# An antibody Fv against an MqsA family antitoxin

The target was a type II toxin-antitoxin system MqsA family antitoxin from Chloroflexota.

Target sequence: MNRCHFCKGKLSERMTTFLYEDDGQVWIICNVPAFVCEQCGEKEYTQETTHRVLTFLKHPSRPADILHVPTYDLASAL

Starting design: VH: EVQLVQSGGGLVQPGRSLRLSCTASGFTKNLGSMSWVRQAPGKGLEWVGFIRSKTKGGTTEYAASVKGRFTISRDDSKSIAYLQMNSLKTEDTAVYYCTREKLSIMYWGQGTLVTVSS VL: DVVMTQSPLSLPVTPGEPASISCRSSQSVPRNIGYNRFDWYLQKPGQSPQLLIYLISERLSGVPDRFSGSGSGTDFTLKISRVEAEDVGVYYCMQSTRNSPLTFGPGTKVDIK

The two are predicted to dock like this:
């Protein structure tokens, strides 16, 4: 857990935002603890954190906030 | 609920072509990213290739053993993934599975037997 | 291109006894939800592979709690606390990372002795 598995950079433990997209559905889970590589940004989660995030994805609670996000289509750019 | 139903398959001679279909239901409104995995009789599991969801560019990747001969495509309006197999060889004989991930769980179709024999 | 190996390749078991299957990957497979995958499958004769464990240690709903997965880095283990007759079949480990497509271990055949 002390070195990144991809680039050998230093891992630091911090709270992160988990952003997940599947099939047009977007999930934002705030305050997810992760080990984050300081060099490449790769994330690794503990088993406990993994289980908690998966529980949210299966059985979401009431959201803490709702974001209204515009979407753009590059094909219609002028 | 969540299902992958496969069709196609059968007995073909070497050098011929065959197309497999995989219909997804219970996942969402679009097909998502789909993979094909095969298993030769009495052998282990081998990845064949995948196609990414439209939101990830819809691009494909293939195992070296099938690259140039097999093509994966998708029809999101029908929730179907296709595996086009050209220039079939006897070593392509296998049960072919389609797979799709949902919330980190990998779902598998029932499998379709392809037999390539002269 | 991540190579998966399993040990043992053949595992004769006595019902009621524990069993353990090891899987080793040629590159690390860290827990990274949505990007990495590490699964255990059981394939019974004539059937599709059935998922038992995903993300190293998450038991799929409906899988008995006698099955457990563990490991980190390149070393992973599936344990069966008390083997039952219906546990016979071939067990495969499988991984995916952003640097590798799906790759499978060679399988461990579990039989009642």
């Amino acid at each position: 857990m002390n070195r990144c598995h991809f680039c050998k950079g230093k891992l630091s433990e911090r709270m992160t935002t988990f952003l997940y997209e599947d099939d047009g559905q977007v999930w934002i889970i705030c305050n997810v603890p992760a080990f984050v590589c300081e060099q490449c940004g790769e994330k690794e989660y503990t088993q406990e954190t993994t289980h908690r995030v998966l529980t949210f994805l299966k059985h979401p609670s009431r959201p803490a906030d709702i974001l209204h996000v515009p979407t753009y289509d590059l094909a219609s750019a002028l | 609920e969540v299902q992958l139903v496969q069709s196609g398959g059968g007995l073909v001679q070497p050098g011929r072509s065959l197309r497999l279909s995989c219909t997804a239901s219970g996942f969402t409104k679009n097909l998502g990213s789909m993979s094909w995995v095969r298993q030769a009789p009495g052998k282990g599991l081998e990845w064949v290739g995948f196609i990414r969801s439209k939101t990830k560019g819809g691009t494909t990747e293939y195992a070296a053993s099938v690259k140039g001969r097999f093509t994966i495509s998708r029809d999101d309006s029908k929730s179907i993934a296709y595996l086009q197999m050209n220039s079939l060889k006897t070593e392509d004989t296998a049960v072919y599975y389609c797979t799709r991930e949902k919330l980190s769980i990998m779902y598998w179709g029932q499998g379709t037997l392809v037999t390539v024999s002269s | 291109d991540v190579v998966m190996t399993q040990s043992p390749l053949s595992l004769p078991v006595t019902p009621g006894e524990p069993a353990s299957i090891s899987c080793r990957s040629s590159q690390s497979v860290p827990r990274n939800i949505g990007y990495n995958r590490f699964d255990w499958y059981l394939q019974k004769p004539g059937q599709s592979p059935q998922l038992l464990i995903y993300l190293i240690s998450e038991r799929l709903s409906g899988v008995p709690d006698r099955f457990s997965g563990s490991g980190s880095g390149t070393d992973f283990t599936l344990k069966i606390s008390r083997v039952e007759a219906e546990d016979v079949g071939v067990y495969y480990c499988m991984q995916s990372t952003r640097n590798s497509p799906l790759t499978f271990g060679p399988g461990t055949k579990v039989d009642i002795k």

The binder's heavy and light chains are marked H: and L:, and target residues have no prefix. Numbering is sequential along each chain. All structures and outcomes were computed, not measured, with designs judged at their predicted interfaces.

Initially, CDR-H1 and H:Arg100 of CDR-H3 gathered around Asp22 and Asp23. CDR-L1 lay along Glu42 to Tyr45, setting L:Ile33 among Phe18, Tyr45, Thr50 and Val53. CDR-L2 met the helix bearing Gln47, His51 and Leu54.

## Round 1

The swaps were H:N30E, H:R100P and H:L103F. H:Asn30 had hydrogen-bonded to Asp23, H:Arg100 had paired with both aspartates, and H:Leu103 had touched Leu57.

The calculation disfavored the set. H:Phe103 reached Tyr20, but proline lost both salt bridges and H:Glu30 brought negative charge beside Asp23, probably a poor exchange at an acidic patch.

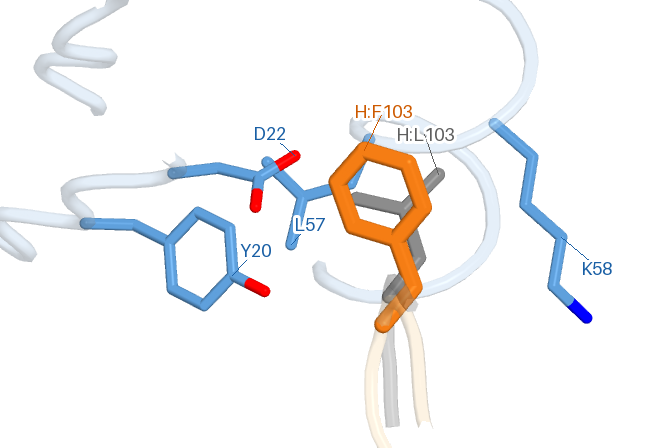
H:L103F near Tyr20 and Leu57, with the old side chain gray, the new one orange and target residues blue. The close-ups each come from a single predicted structure, whose polar contacts are dashed; a bond that most other predictions lack is treated as absent in the text.

## Round 2

H:K29S and H:K56Y accompanied L:R31Y and L:L102Y. H:Lys29 had bonded to Asp23 and L:Arg31 to Tyr45, both through their backbones. H:Lys56 had grazed Glu21, and L:Leu102 had no lasting contact.

These swaps were predicted to destabilize the complex, despite new bonds from H:Ser29 to Asp23 and Gly24 and from H:Tyr56 to Glu21. Removing three positive charges near an acidic target may have outweighed them.

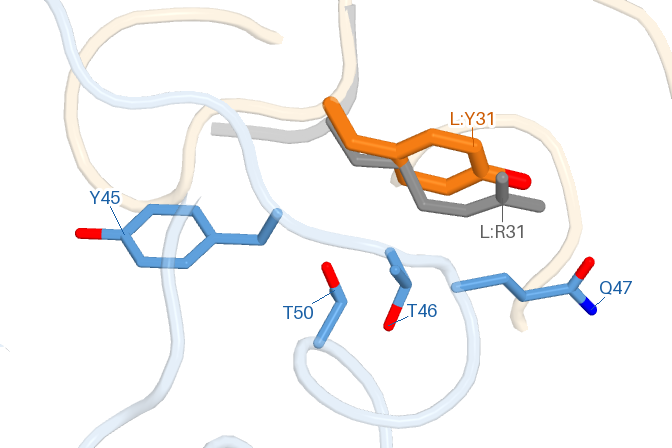
L:R31Y beside Tyr45, Gln47 and Thr50.

## Round 3

This round combined H:E101D, H:I105F, L:R31Y and L:N99G. Apart from L:Arg31, which met Tyr45 and Gln47, the old residues had touched the target faintly or not at all.

The variant was disfavored. It could not be placed reliably on the target, leaving no contacts to interpret.

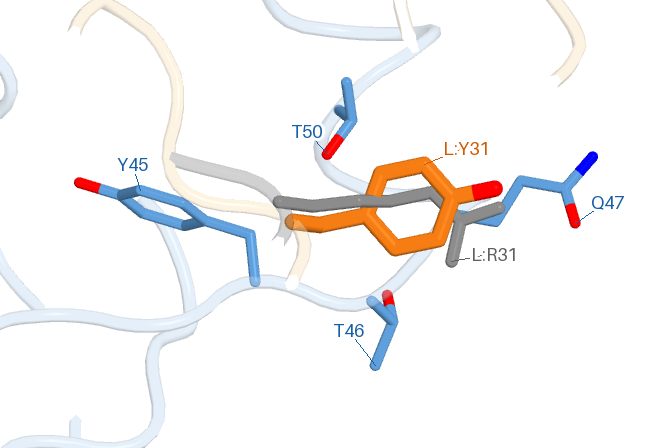
L:R31Y with Tyr45 and Gln47.

## Round 4

H:N30R, H:L103Y, L:S57Y and L:N99H replaced residues that had bonded to Asp23, touched Leu57, bonded to Gln47 and brushed Phe6, respectively.

Destabilization was predicted. H:Tyr103 bonded to Tyr20 and Trp27, and L:His99 leaned on Phe6. Those gains apparently did not repay the lost Asp23 and Gln47 bonds and L:Leu55's separation from Thr50.

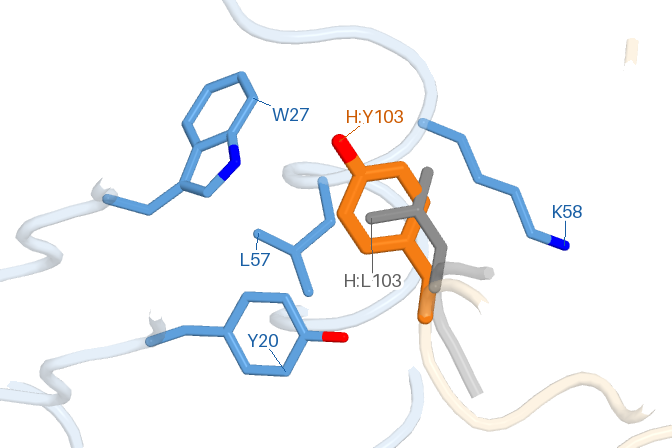
H:L103Y among Tyr20, Trp27 and Leu57.

## Round 5

The swaps were H:M34I, H:S104Q and L:I33M. H:Met34 had made no lasting contact, H:Ser104 had skimmed Tyr20 and Leu54, and L:Ile33 had occupied the hydrophobic patch around Phe18.

The trio was predicted to stabilize the complex and became the current lead. H:Gln104 bonded to Tyr20 through backbone and side chain and rested against Leu54, while L:Met33 kept isoleucine's partners. Glutamine's longer reach plausibly helped, though no swap was tested alone.

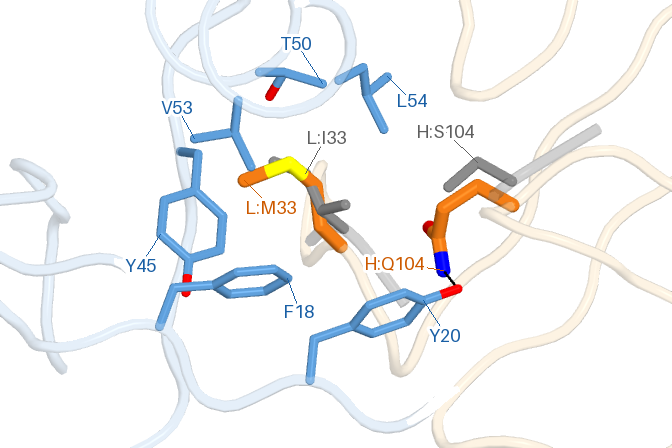
L:I33M and H:S104Q with Phe18, Tyr20, Tyr45 and Leu54.

## Round 6

H:N30S and H:E101D joined L:R31Y and the reversion L:M33I. The outgoing heavy-chain residues had bonded to Asp23 and Tyr20, and both light-chain residues had met Tyr45 and Thr50.

The calculation preferred the current lead. CDR-L1 kept its grip, but H:Ser30 lost its bond, H:Asp101 sat near the like-charged Asp22, and H:Gln104 no longer bonded to Tyr20. The cost probably lay in the heavy chain.

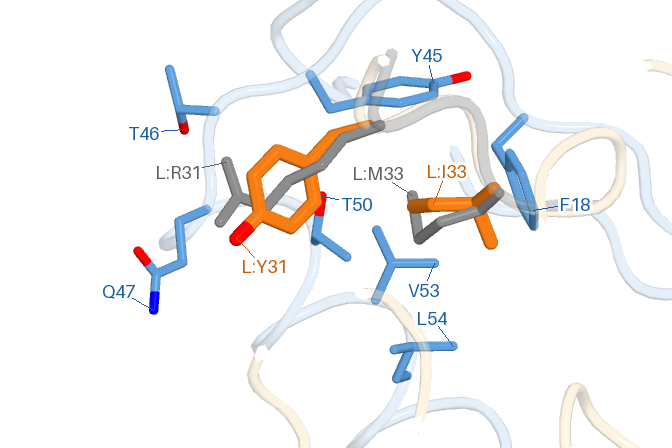
L:R31Y and L:M33I near Phe18, Tyr45 and Thr50.

## Round 7

Next came H:S33D, L:R31T and L:S57H. H:Ser33 had no steady partner, L:Arg31 had met Tyr45, Gln47 and Thr50, and L:Ser57 had bonded to Gln47.

The combination was disfavored. L:His57 touched Gln47 without bonding, and L:Pro30 left Glu44. L:Thr31 bonded to the Tyr45 backbone but seemed too short to cover Gln47 and Thr50.

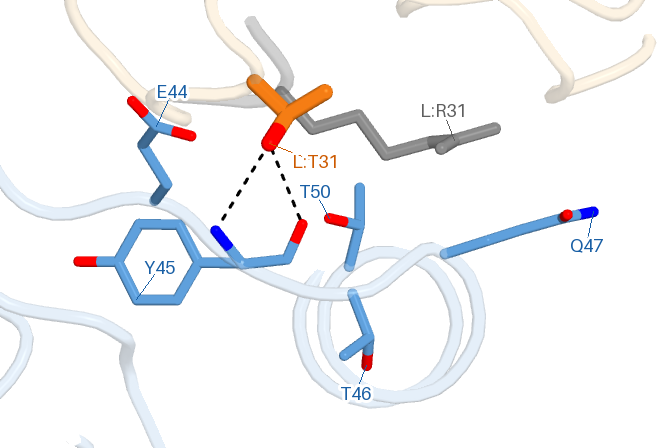
L:R31T beside Tyr45, Gln47 and Thr50.

## Round 8

H:F27G, H:K29R and H:N30D altered the loop facing Asp23, while L:R98K changed a CDR-L3 residue that had touched Phe6 and paired with Glu42.

The result was a predicted destabilization. H:Arg29 reached Gln25 and L:Lys98 kept the salt bridge, but the Phe6 contact and H:Thr28's bonds to Asp23 disappeared. H:Asp30 probably repelled Asp23.

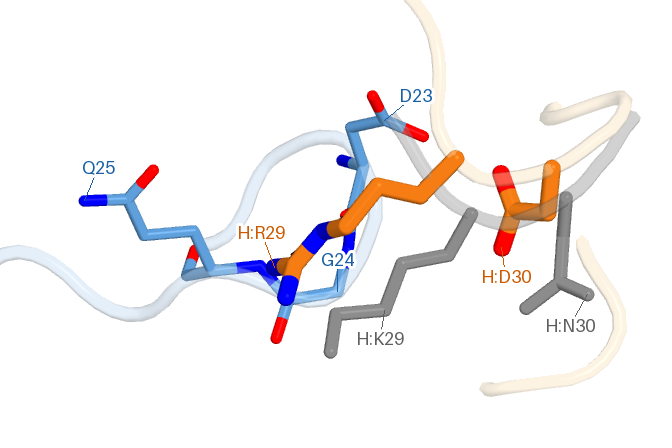
H:K29R and H:N30D near Asp23 and Gln25.

## Round 9

The swaps were H:T28L, H:T55I, L:S57N and L:R98H. The two threonines had bonded to Asp23 and grazed Glu21, respectively. L:Ser57 had bonded to Gln47, and L:Arg98 had paired with Glu42.

The calculation strongly disfavored them. L:Asn57 kept its bond and H:Ile55 met Glu21, but H:Leu28 and L:His98 lost the target. Polar anchors had gone from both chains, with histidine likely too short and weakly charged for Glu42.

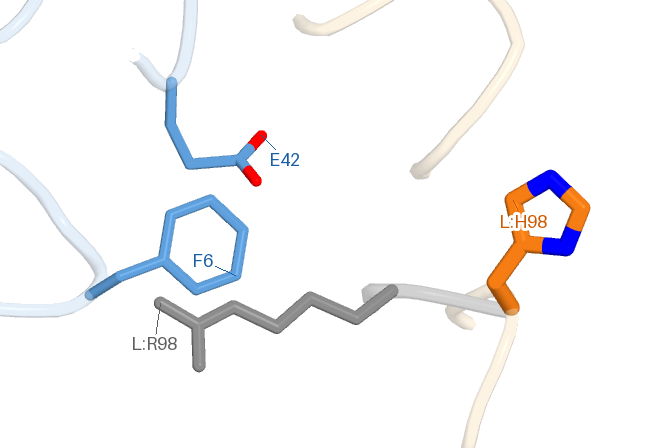
L:R98H with Phe6 and Glu42.

## Round 10

H:T28K and H:K29N replaced two partners of Asp23. H:L103F changed a residue now against Asp22 and Trp27, and L:E58M one that had bonded to His51 and touched Leu54.

A large destabilization was predicted. H:Phe103 gained Tyr20 contacts as H:Gln104 lost its own, suggesting competition for space. Both new CDR-H1 residues disengaged, and L:Met58 could only rest against His51.

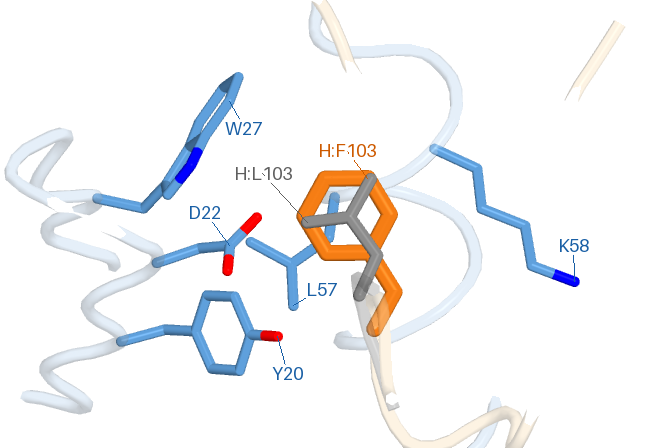
H:L103F among Tyr20, Trp27 and Leu57.

## Round 11

This round combined L:R31L, L:G34D, L:Y54N and L:S57H. Previously, L:Arg31 had met Tyr45, Gln47 and Thr50, and L:Gly34 had brushed Tyr20. Framework L:Tyr54 had touched Leu54, and L:Ser57 had bonded to Gln47.

The calculation favored the set, making it the current lead. L:Asp34 paired with Lys43, bonded to Tyr45 and touched Phe18. L:Leu31 kept the backbone bond to Tyr45 and lay against Tyr45 and Thr50. These contacts probably outweighed the disengagement of L:Asn54 and the loss of hydrogen bonds to Gln47 and Tyr20.

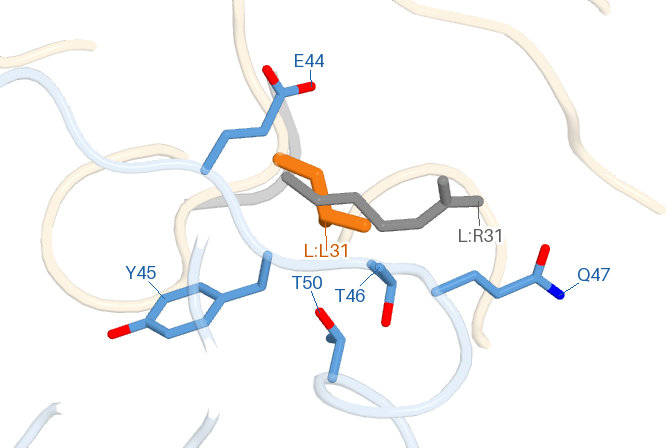
L:R31L beside Tyr45 and Thr50.

## Round 12

H:R100K, H:L103N, L:L31V and L:E58L changed residues that had engaged the two aspartates, Asp22 and Trp27, Tyr45 and Thr50, and His51 and Leu54, respectively.

The variant was heavily disfavored, and no dependable binding arrangement emerged. Disturbing four anchors together may have been too much, but none could be singled out.

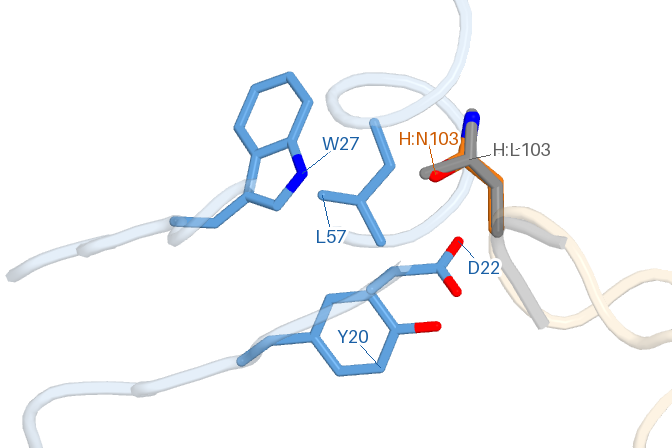
H:L103N near Asp22 and Trp27.

## Round 13

H:E101Y came with L:N32H, L:D34G and L:H57Y. H:Glu101 had only skimmed Tyr20 and Asp22, L:Asn32 and L:Asp34 had both held Lys43, and L:His57 had touched Gln47.

The swaps were predicted to destabilize the complex substantially. L:His32 and L:Tyr57 preserved their predecessors' contacts, whereas L:Gly34 gave up the salt bridge and the Tyr45 bond. This made the missing aspartate the likeliest cause.

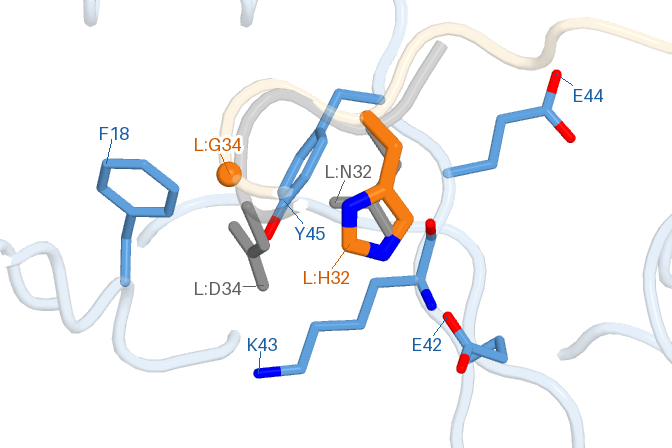
L:N32H and L:D34G with Phe18, Lys43 and Tyr45.

## Round 14

The swaps were H:F27Y, H:K56V, L:S28D and L:N32L. The old heavy-chain residues had been peripheral, L:Ser28 had touched His5 and Phe6, and L:Asn32 had bonded to the Lys43 backbone.

The calculation went strongly against them. L:Asp28 bonded to His5, but L:Leu32, lacking a polar side chain, met Phe6 and Glu44 instead of Lys43. Salt bridges to Lys43 and Asp22 also vanished, suggesting a wider disturbance.

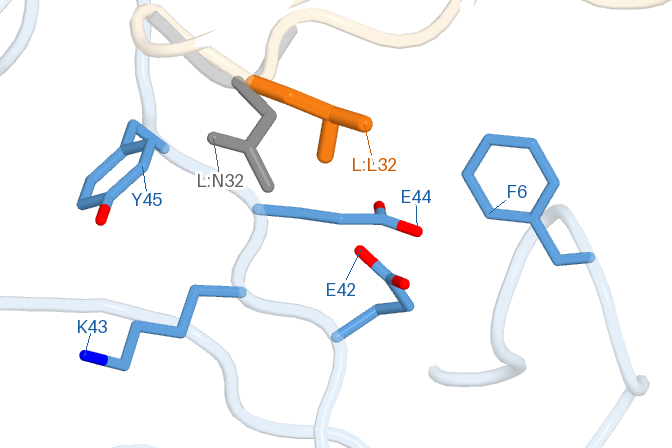
L:N32L among Phe6, Lys43 and Glu44.

## Round 15

H:T55Q, H:K102I, H:L103R and L:D34F were applied together. H:Thr55 had grazed Glu21, and H:Leu103 had lain against Asp22 and Trp27. H:Lys102 had paired with Asp23, and L:Asp34 with Lys43.

This set was disfavored. L:Phe34 nestled among Phe18, Tyr20, Tyr45 and Val53, but H:Arg103 left Trp27, and salt bridges to Asp22, Asp23 and Lys43 were lost. The added hydrophobic contact apparently could not compensate.

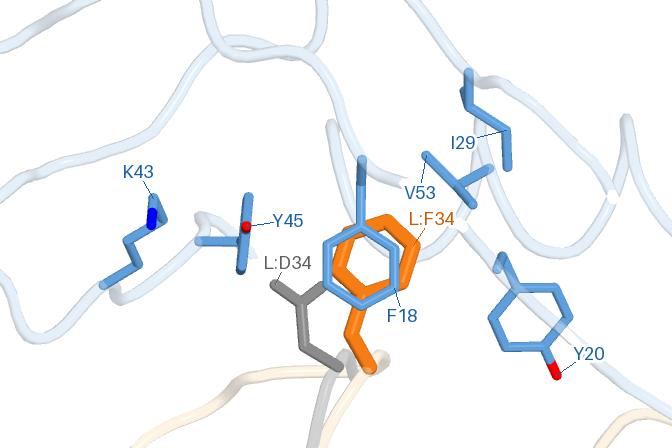
L:D34F among Phe18, Tyr20, Lys43 and Tyr45.

## Round 16

H:T28D, H:K29R and H:K56R accompanied L:P30F. H:Thr28 and H:Lys56 had made only glancing contacts, H:Lys29 had bonded to Asp23, and L:Pro30 had touched Phe6 and Glu44.

Marked destabilization was predicted. H:Arg56 gained a salt bridge to Glu21, but H:Arg29 lost the Asp23 bond, and neither L:Phe30 nor L:Ser28 held Phe6. Proline may have been maintaining the shape of CDR-L1.

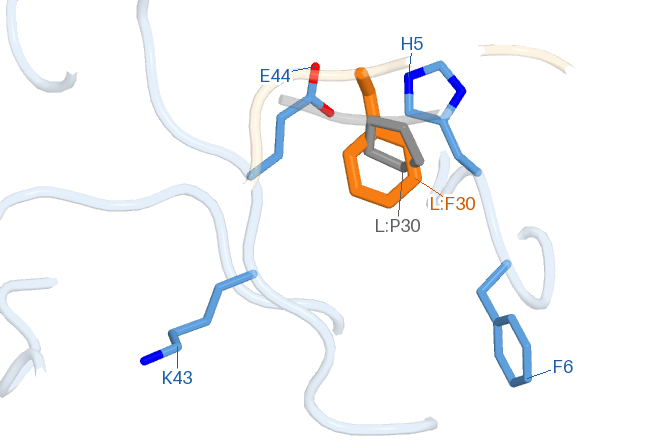
L:P30F near His5, Phe6 and Glu44.

## The resulting design

The best design was that of round 11, carrying H:M34I, H:S104Q, L:R31L, L:I33M, L:G34D, L:Y54N and L:S57H. The calculation favored it greatly over the start, with moderate confidence in its interface.

Final design: VH: EVQLVQSGGGLVQPGRSLRLSCTASGFTKNLGSISWVRQAPGKGLEWVGFIRSKTKGGTTEYAASVKGRFTISRDDSKSIAYLQMNSLKTEDTAVYYCTREKLQIMYWGQGTLVTVSS VL: DVVMTQSPLSLPVTPGEPASISCRSSQSVPLNMDYNRFDWYLQKPGQSPQLLINLIHERLSGVPDRFSGSGSGTDFTLKISRVEAEDVGVYYCMQSTRNSPLTFGPGTKVDIK

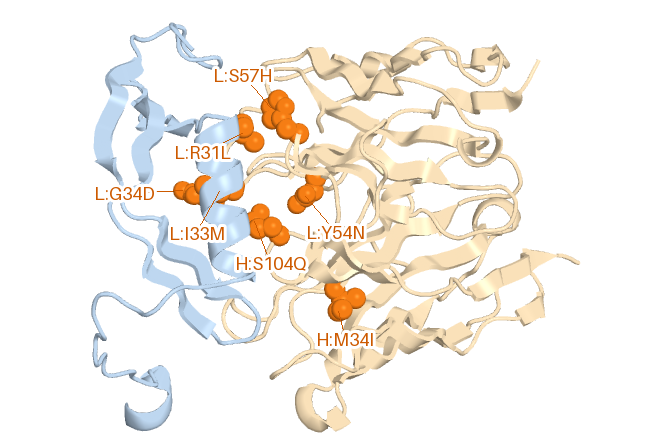
The final complex, with the target pale blue, the binder pale orange and changed side chains as orange spheres.

## What the target asks of a binder

Because swaps always came in groups, preferences at individual positions remain inferences.

On the light chain, the predictions favored hydrophobic L:Leu31 and L:Met33 over Tyr45 and Thr50, with polar L:Asn32 and acidic L:Asp34 holding Lys43. They also favored keeping L:Pro30 against Phe6, the long, basic L:Arg98 at Glu42, and the hydrogen-bonding L:Glu58 at His51.

On the heavy chain, they favored positive H:Arg100 and H:Lys102 at Asp22 and Asp23, supported by backbone bonds from H:Lys29 and H:Asn30. Aliphatic H:Leu103 suited Trp27, and the long, polar H:Gln104 reached Tyr20.

The calculation disfavored designs that put acids at H:30, aromatic rings at H:103 or L:31, or extra hydrophobic contact in place of salt bridges.